# A minibinder for a Capnocytophaga mobilisation domain protein

## The starting interface

The target is a bacterial mobilisation domain-containing protein from Capnocytophaga, possibly a single domain of it.

Target sequence: MEKTSLNKSKYLILRITESQKERWKRLSAERKTTLTDLIISAVEGNMNVQERREVLKFIEKQDNIFAKIENNINQFAYIANAKKEVHRVELIAFTQRLDEIVKLKAEQNQIFRQIYKLIANDSKNS

Starting binder: MKKKAKAFEKLAEEEKGKDEVLYNFYKGLAEVFKVFNGEGDFKTVKKILKDLEKATKDEEVKKSIRKRIKILEQ

In silico complex, binder last:
């Protein structure tokens, strides 16, 4: 039985696509390590200070944007369900949220492409 | 893999054939959560926006939607 305590401070929470998650799971299994340790090692061992800062900024930005979008979506859904209609203001705000999530996904793909390259280059040096 | 997306899709189905604006609005909400969790795609979001533009009679909403579609195509 693997012992994982609640006090383990090495959590890394990322919002990645399902295909990215599967690819990284396979790579971590090949290297006989956990997914979390694989990512942490790649970031800390192969990224300079500026690159690490950009990854951390993106993670914080993603969480802030998602929380805002979820909050707005729940408010819009509550009003629409109660009134059985959606007005101009809600519709306009909604289309902006769609634009924001697409842009966030594009940034996510760019950042994870960088992380993937670091992991792949580390494998070549082995 | 039960997500909020399923809840919004259920709400959308209740409006299908009744209120096309509200239908597409709920479909869009469901797709936001799918895209964010890695299950949706950009083409589906674009289609939902186009369908919403056709459904609404509000010219200011149509203008906003056209602007968003143009941004997504860049």
């Amino acid at each position: 039985m693997e012992k994982t305590s609640l006090n383990k401070s090495k959590y890394l929470i990322l919002r990645i696509t399902e295909s990215q998650k599967e690819r990284w799971k396979r790579l971590s299994a090949e290297r006989k390590t956990t997914l979390t340790d694989l990512i942490i090692s790649a970031v800390e061992g192969n990224m300079n200070v500026q690159e690490r800062r950009e990854v951390l900024k993106f993670i914080e930005k993603q969480d802030n944007i998602f929380a805002k979008i979820e909050n707005n979506i729940n408010q819009f859904a509550y009003i629409a369900n109660a009134k059985k209609e959606v007005h101009r203001v809600e519709l306009i705000a909604f289309t902006q949220r769609l634009d924001e999530i697409v842009k966030l996904k594009a940034e996510q793909n760019q950042i994870f492409r960088q992380i993937y390259k670091l992991i792949a280059n580390d494998s070549k040096n082995s | 893999m039960k997500k909020k997306a399923k809840a919004f899709e259920k709400l959308a189905e209740e409006e299908k054939g009744k209120d096309e604006v509200l239908y597409n609005f709920y479909k869009g909400l469901a797709e936001v959560f799918k895209v964010f969790n890695g299950e949706g795609d950009f083409k589906t979001v674009k289609k939902i926006l186009k369908d919403l533009e056709k459904a609404t009679k509000d010219e200011e909403v149509k203008k906003s939607i056209r602007k968003r579609i143009k941004i997504l195509e860049q």

All structures and binding outcomes here are computed rather than measured.

The binder has 74 residues in four helices and lies across two target helices and the loop between them. Helix 2 sets F25, L29, V32, F33 and F36 against a hydrophobic surface that includes target F66, I73, F76, F94 and I101. Helix 3 meets target L91, L98 and V102, and helix 4 runs alongside. Salt bridges join binder K4, E15, D58 and R68 to target E70, K84, R88 and D99, respectively.

Each trial mutates the current lead, the best design so far, and is compared with it.

## The target's paired helices

Trial 1 makes V61→Y and I65→N in helix 4. V61 rests on target R88 and L91, while I65 grazes target T95. The variant is predicted to underperform the current lead. It has no reliable bound pose. Tyrosine may be too large for the valine's space, or polar asparagine may weaken the binder's own packing.

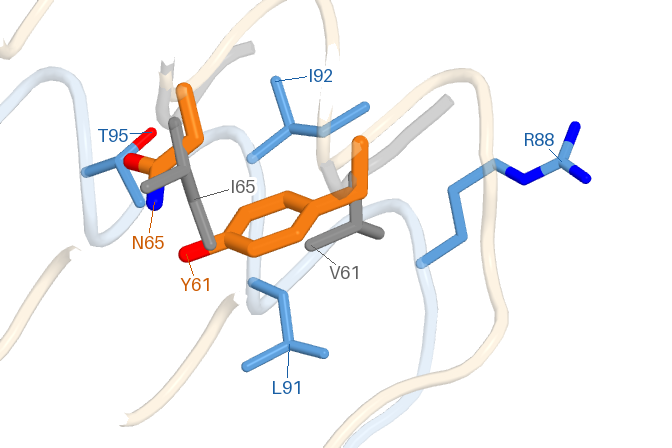
V61→Y and I65→N, laid onto the earlier pose near target R88, L91, I92 and T95, with old side chains gray, new ones orange and target residues blue. In every panel, a dashed line is a polar contact in that particular model; a bond that most other predictions lack is treated as absent in the text.

Trial 2 combines Y26→K, V32→I and L52→K. Y26 hydrogen-bonds to the backbone of target N81, V32 sits against target I73, L98 and I101, and L52 covers target L91. This binder is expected to engage the target far less tightly than the current lead. Its placement is uncertain. Lysines at a hydrogen-bonding site and a hydrophobic one are plausible costs, though the extra bulk of I32 may also matter.

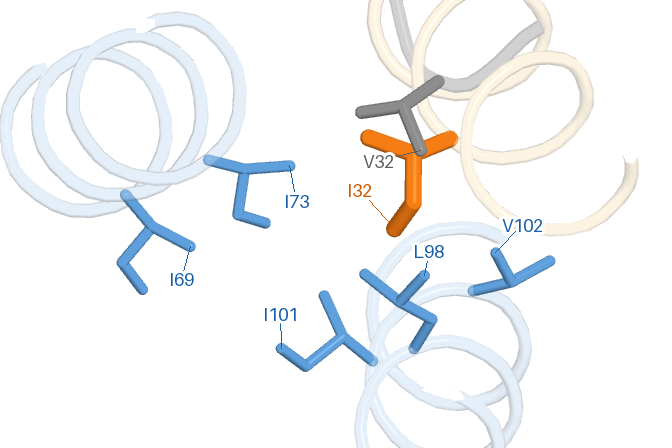
V32→I among target I69, I73, L98, I101 and V102.

Trial 3 tries F33→Y, where the ring lies on target I73, and I65→V, at the edge of target T95. Modelled binding moves neither up nor down, so the current lead stays. Both contacts persist, while the binder's G38 backbone gains a hydrogen bond to target K105 and its V45 reaches target V102. Both swaps probably preserve enough shape to make little difference.

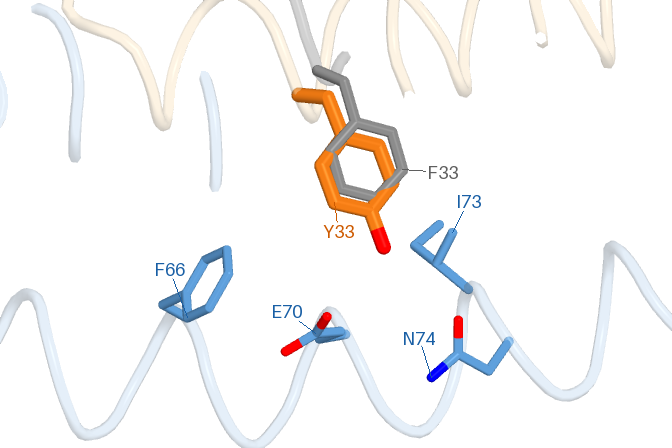
F33→Y beside target F66, E70, I73 and N74.

Trial 4 brings Y26→L, E39→P and E60→K. Y26 bonds to the target N81 backbone, loop residue E39 brushes target E18, and E60 leans on target R88. The predicted binding outlook is negative. No dependable pose emerges, but each mutation has a possible cost: leucine has no hydrogen-bonding side chain, proline constrains the loop, and lysine puts positive charge beside an arginine.

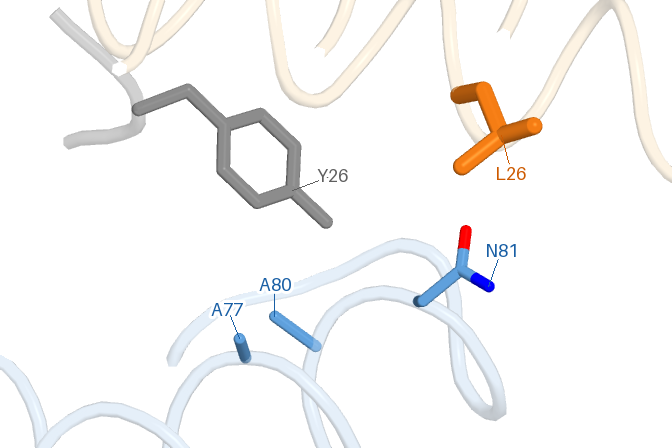
Y26→L, laid onto the earlier pose near target A77, A80 and N81.

Consider D19→W and L29→T in trial 5. Loop residue D19 only skims target K84, whereas L29 nestles against target I73, A77 and F94. Computed affinity is lowered relative to the current lead. The complex cannot be placed with confidence. Short, polar threonine may underfill the hydrophobic patch, although the bulky tryptophan could equally be responsible.

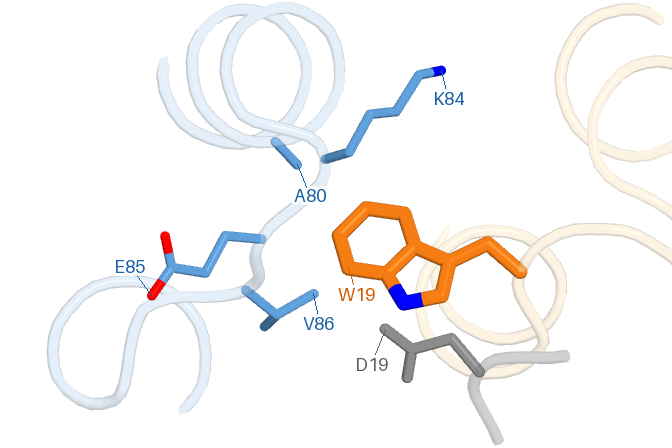
D19→W near target A80, K84, E85 and V86.

## Target F94 and the neighbouring loop

Trial 6 makes G28→A, F36→M and V45→L. G28 hardly reaches target F94, F36 lies on target F66 and I101, and V45 meets target L98. The variant is predicted to outperform the current lead and replaces it, carrying all three mutations forward.

A28 now presses on F94, M36 keeps F66 but leaves I101, and L45 only grazes L98. Binder M1, L22 and V32 pick up target F66, V86 and F94, respectively. The K4 salt bridge drops out, as do the contacts of binder V21 with target L91 and binder L49 with target T95. Alanine may fill a small gap and steady helix 2, but its share of the gain is not isolated.

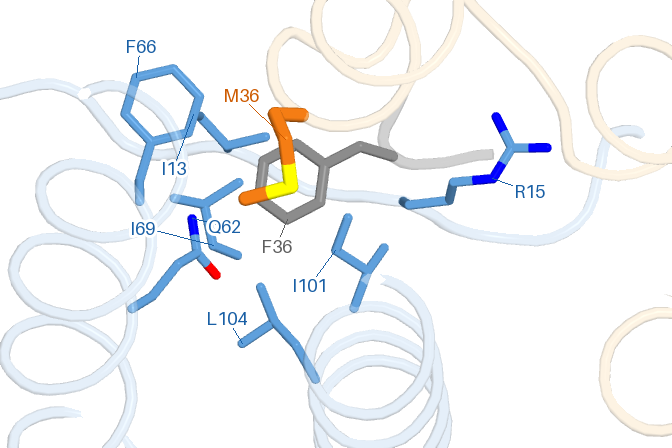
F36→M with target I13, R15, Q62, F66, I69, I101 and L104.

Trial 7 combines L22→Y, I71→T and L72→R. L22 fits against the target loop at K84, E85 and V86, while I71 contacts target V102 and L72 brushes it. This binder is expected to engage the target much less tightly than the current lead. No trustworthy pose results. Tyrosine could crowd the loop, and the two polar replacements could leave V102 poorly covered.

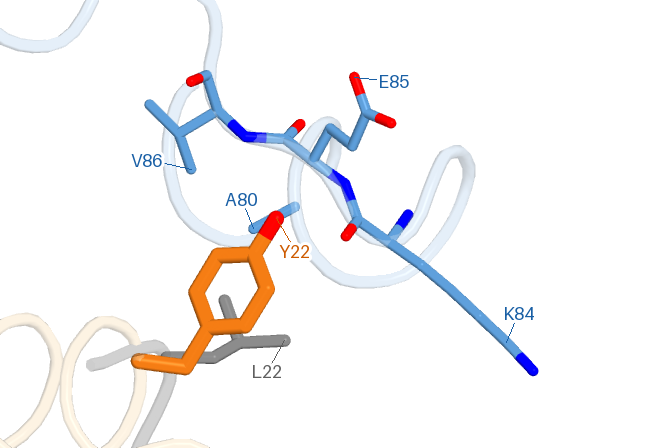
L22→Y near target A80, K84, E85 and V86.

Trial 8 tries L29→M and I71→L. L29 touches target I73, A77 and F94, and I71 rests on target V102. Per the model, binding moves upward, and both mutations enter the current lead. M29 keeps the leucine's partners and adds target F76, while L71 makes only light contact with target D99 and V102. The longer, flexible methionine plausibly fills the patch better, which fits the loss seen with threonine here, though L71 may contribute too.

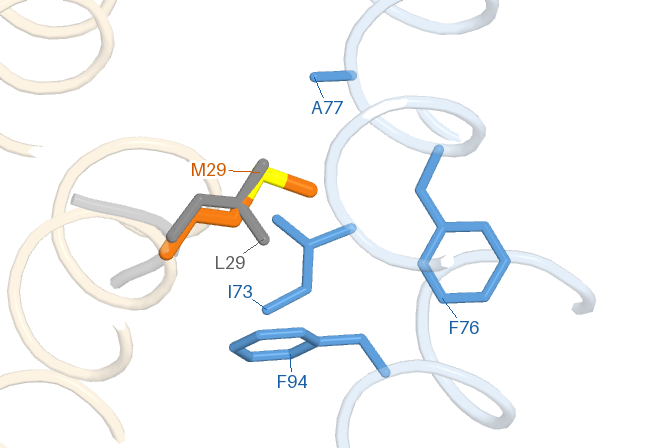
L29→M among target I73, F76, A77 and F94.

Trial 9 returns to helix 4 with V61→W and I65→T. V61 now sits among target R88, L91 and I92, and I65 still grazes target T95. The computed binding outlook is strongly negative. The binder has no well-defined position on the target. As in trial 1, a large ring at 61 comes with a polar residue at 65, so crowding and lost hydrophobic packing remain inseparable explanations.

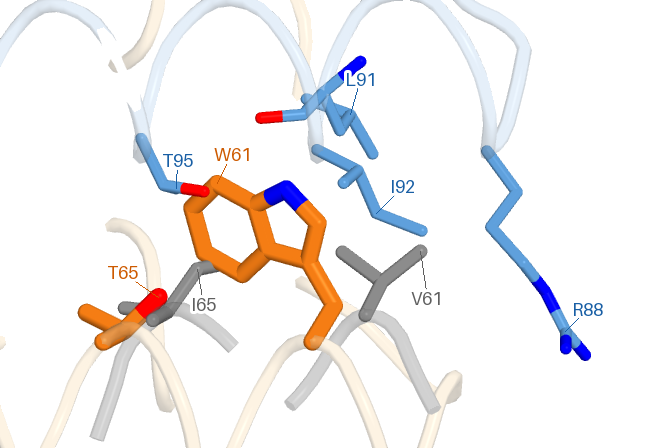
V61→W and I65→T near target R88, L91, I92 and T95.

## The rim and the surface around target I73

Consider N37→G and S64→A in trial 10. N37 has no stable target contact, and S64 hydrogen-bonds to target T95. Predicted affinity is neither raised nor lowered, and the current lead is kept. G37 stays clear of the target, while A64 loses the bond and lightly touches target I92 and T95. That bond appears dispensable, perhaps because water can replace it.

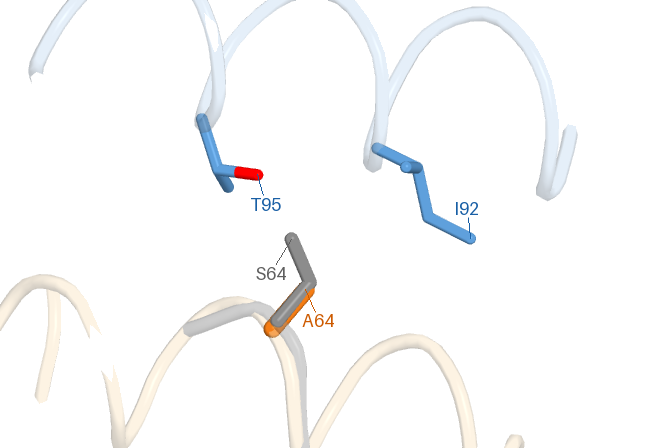
S64→A beside target I92 and T95.

Trial 11 makes F33→W and F42→L. F33 lies on target E70 and I73, and F42 spans target I101, V102 and K105. The variant is predicted to underperform the current lead. W33 retains only E70 and L42 only K105, although binder L72 settles onto V102. Both sites give up hydrophobic contact, so this trial alone cannot assign the loss.

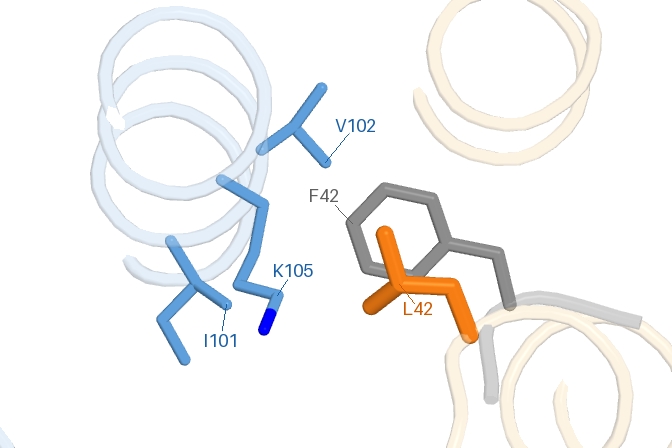
F42→L near target I101, V102 and K105.

Trial 12 combines F8→L, K27→L and S64→A. F8 rests on target I73 and A77, K27 has no lasting target contact, and S64 bonds to target T95. This binder is expected to engage the target more tightly than the current lead, and it takes over with all three mutations.

The contacts do not explain the gain. L8 and A64 touch the target only lightly, and L27 makes no steady contact. Since S64→A was part of a neutral pair in trial 10, the leucines may be helping through the binder's own packing.

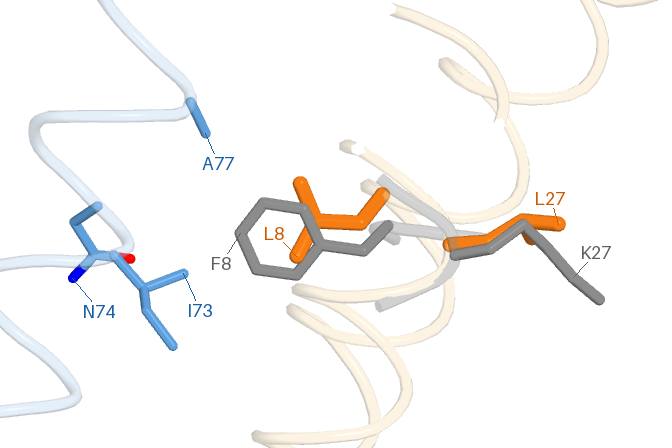
F8→L and K27→L with target I73, N74 and A77.

Trial 13 tries K4→F, M36→K and G38→E. In the current lead, K4 again pairs with target E70, M36 lies on target F66 and I69, and G38 skims target I13 and R15. Modelled binding moves sharply downward.

F4 loses the salt bridge and just reaches target N74, while E38 brushes target K105. K36 keeps F66 and forms its own bridge to E70, but leaves I69. Binder A64 and L72 gain target T95 and V102, and binder R68 loses target Q96. Charge beside the hydrophobic patch may cost more than the new bridge returns, and replacing the loop glycine may add strain.

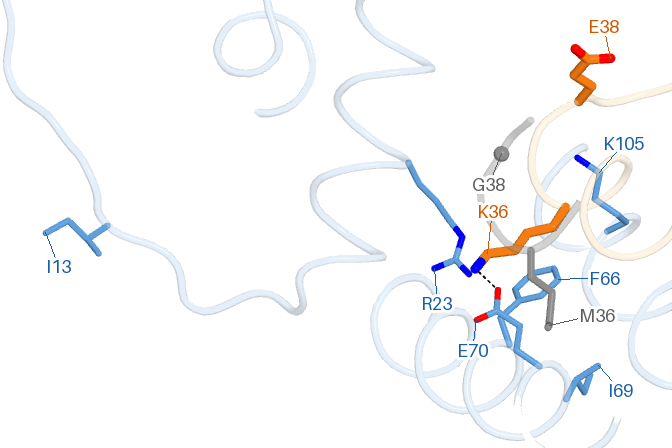
M36→K and G38→E with target I13, R23, F66, I69, E70 and K105.

Trial 14 pairs N37→G with K43→E, neither at a steady contact with the target. The predicted binding outlook is neutral, and neither mutation is kept. The new residues also stay off the target, which probably explains why even a charge reversal passes unnoticed.

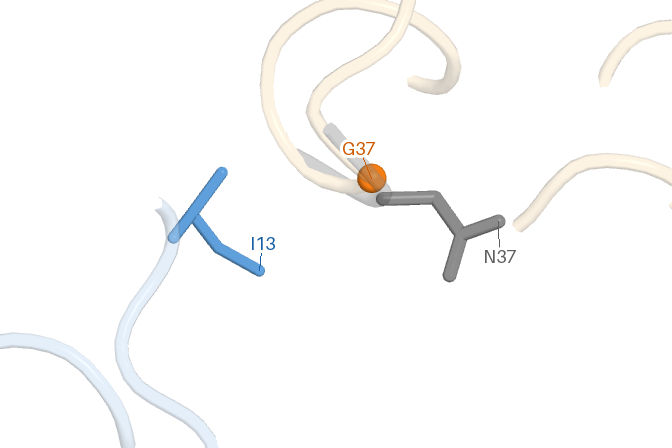
N37→G near target I13.

## Target E70, F66 and the patch around V102

Consider K4→D, D41→N and L71→F in trial 15. K4 bridges to target E70, D41 has no regular target partner, and L71 meets target V102. Computed affinity is lowered relative to the current lead. D4 and N41 make no steady contact, while F71 covers target D99 and V102. Binder K3 gains a backbone hydrogen bond with target N74, and binder R68 settles against D99. Exchanging an attraction to E70 for a like charge is a plausible cause, though it is not tested alone.

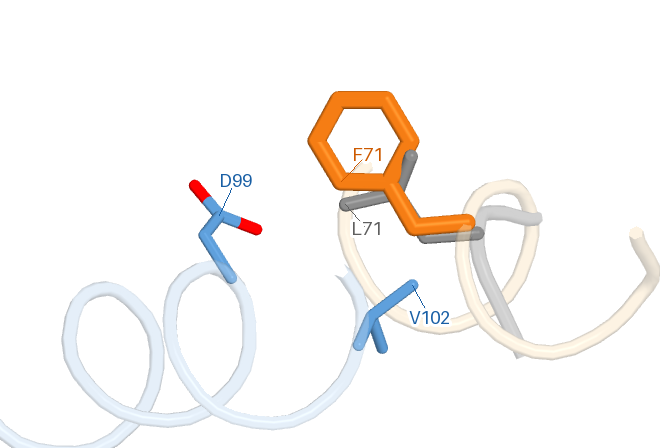
L71→F beside target D99 and V102.

Trial 16 makes V35→I and F42→L. V35 grazes target I101, and F42 covers target I101, V102 and K105. The variant's predicted binding parallels the current lead, which stays. I35 remains a light contact, L42 keeps only K105, and binder L72 again closes on V102. Leucine seems tolerable at 42, which points toward F33→W as the cost in trial 11.

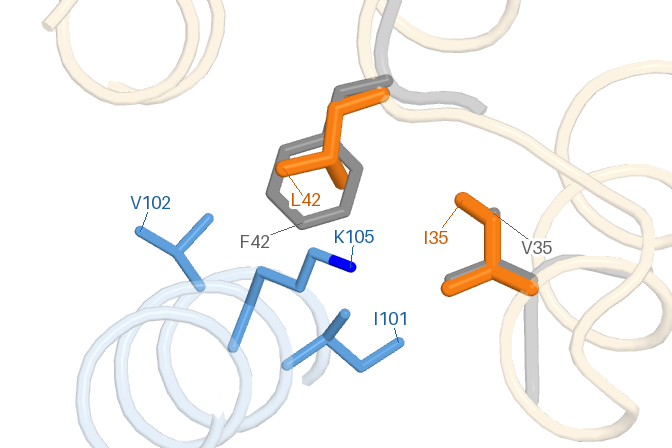
F42→L and V35→I near target I101, V102 and K105.

Trial 17 combines N24→Y, F42→L and K46→A. F42 spans the same patch from target I101 to K105, while N24 and K46 lack steady target contacts. This binder is expected to engage the target about as tightly as the current lead, and it is not adopted. Y24 and A46 stay off the target, and L42 holds only K105. Binder L45 gains target L98, while binder E60 leaves target R88. Neighbouring residues may compensate for the missing ring.

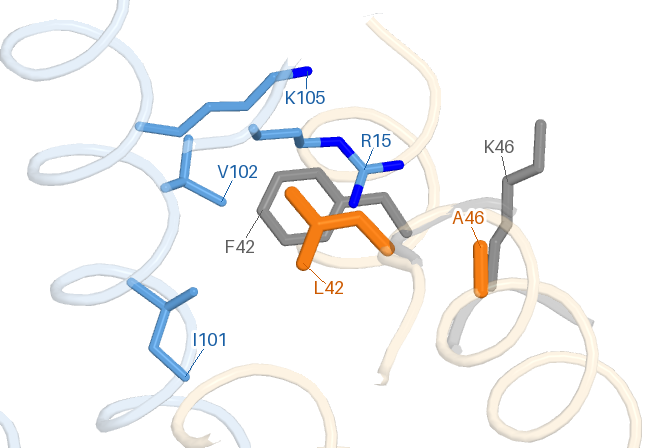
F42→L and K46→A with target R15, I101, V102 and K105.

Trial 18 tries E15→D, M36→Y and D41→M. E15 brushes target K84, M36 rests on target F66 and I69, and D41 has no stable target contact. Per the model, binding moves steeply downward. The pose is unresolved. Phenylalanine occupied position 36 at the start, so tyrosine's hydroxyl is a likelier problem than its ring, but the other two mutations could also be at fault.

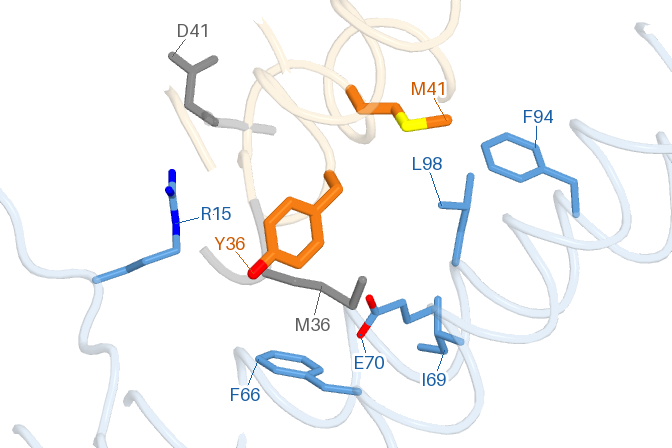
M36→Y and D41→M, laid onto the earlier pose near target R15, F66, I69, E70, F94 and L98.

Trial 19 brings F33→A, F42→V and L72→G. F33 lies on target E70 and I73, F42 covers target I101, V102 and K105, and L72 skims V102. The computed binding outlook is strongly negative. A33 scarcely reaches I73, V42 retains only K105, and G72 stays marginal. Binder K4 gains a hydrogen bond to target N74, and binder R68 gains packing on target D99 but loses L98. Binder V61 leaves target I92. Shrinking three hydrophobic residues together probably leaves gaps, and glycine may loosen helix 4.

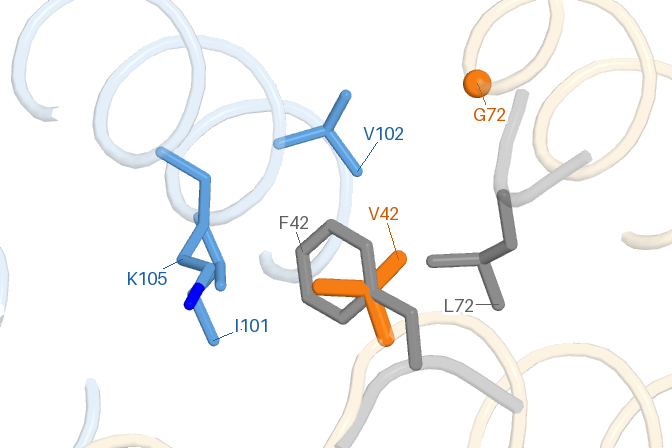
F42→V and L72→G near target I101, V102 and K105.

## What this target wants

The best design is the lead from trial 12. It carries F8→L, K27→L, G28→A, L29→M, F36→M, V45→L, S64→A and I71→L, and is predicted to bind far better than the start, with a confidently modelled interface.

Final binder: MKKKAKALEKLAEEEKGKDEVLYNFYLAMAEVFKVMNGEGDFKTLKKILKDLEKATKDEEVKKAIRKRIKLLEQ

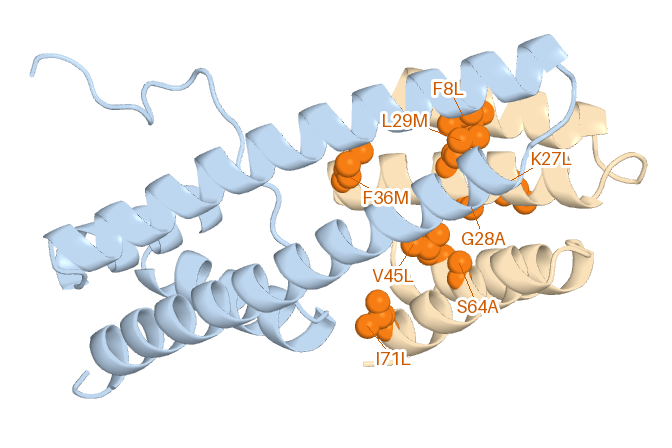
The whole final complex, with the target pale blue, the binder pale orange and side chains that differ from the start as orange spheres.

The predictions favor a closely fitted hydrophobic face on helix 2. Binder F25, A28, M29 and V32 surround target F94, with M29 also reaching I73, F76 and A77. Position 33 suits phenylalanine or tyrosine against target I73, and position 36 suits methionine against target F66 and I69. Position 42 accepts phenylalanine or leucine.

Around that face, the predictions favor keeping binder L22 on the target loop, Y26 bonded to the target N81 backbone, L52 on target L91, and compact V61 beside target R88. Complementary charges complete the edge, with binder K4, D58 and R68 facing target E70, R88 and D99. The hydrogen bond from position 64 appears optional.

The predictions disfavor polar or charged residues at 29, 36 and 52, large rings at 22 and 61, and either tryptophan or alanine at 33. Each of these came alongside other mutations, so the individual preferences remain inferences.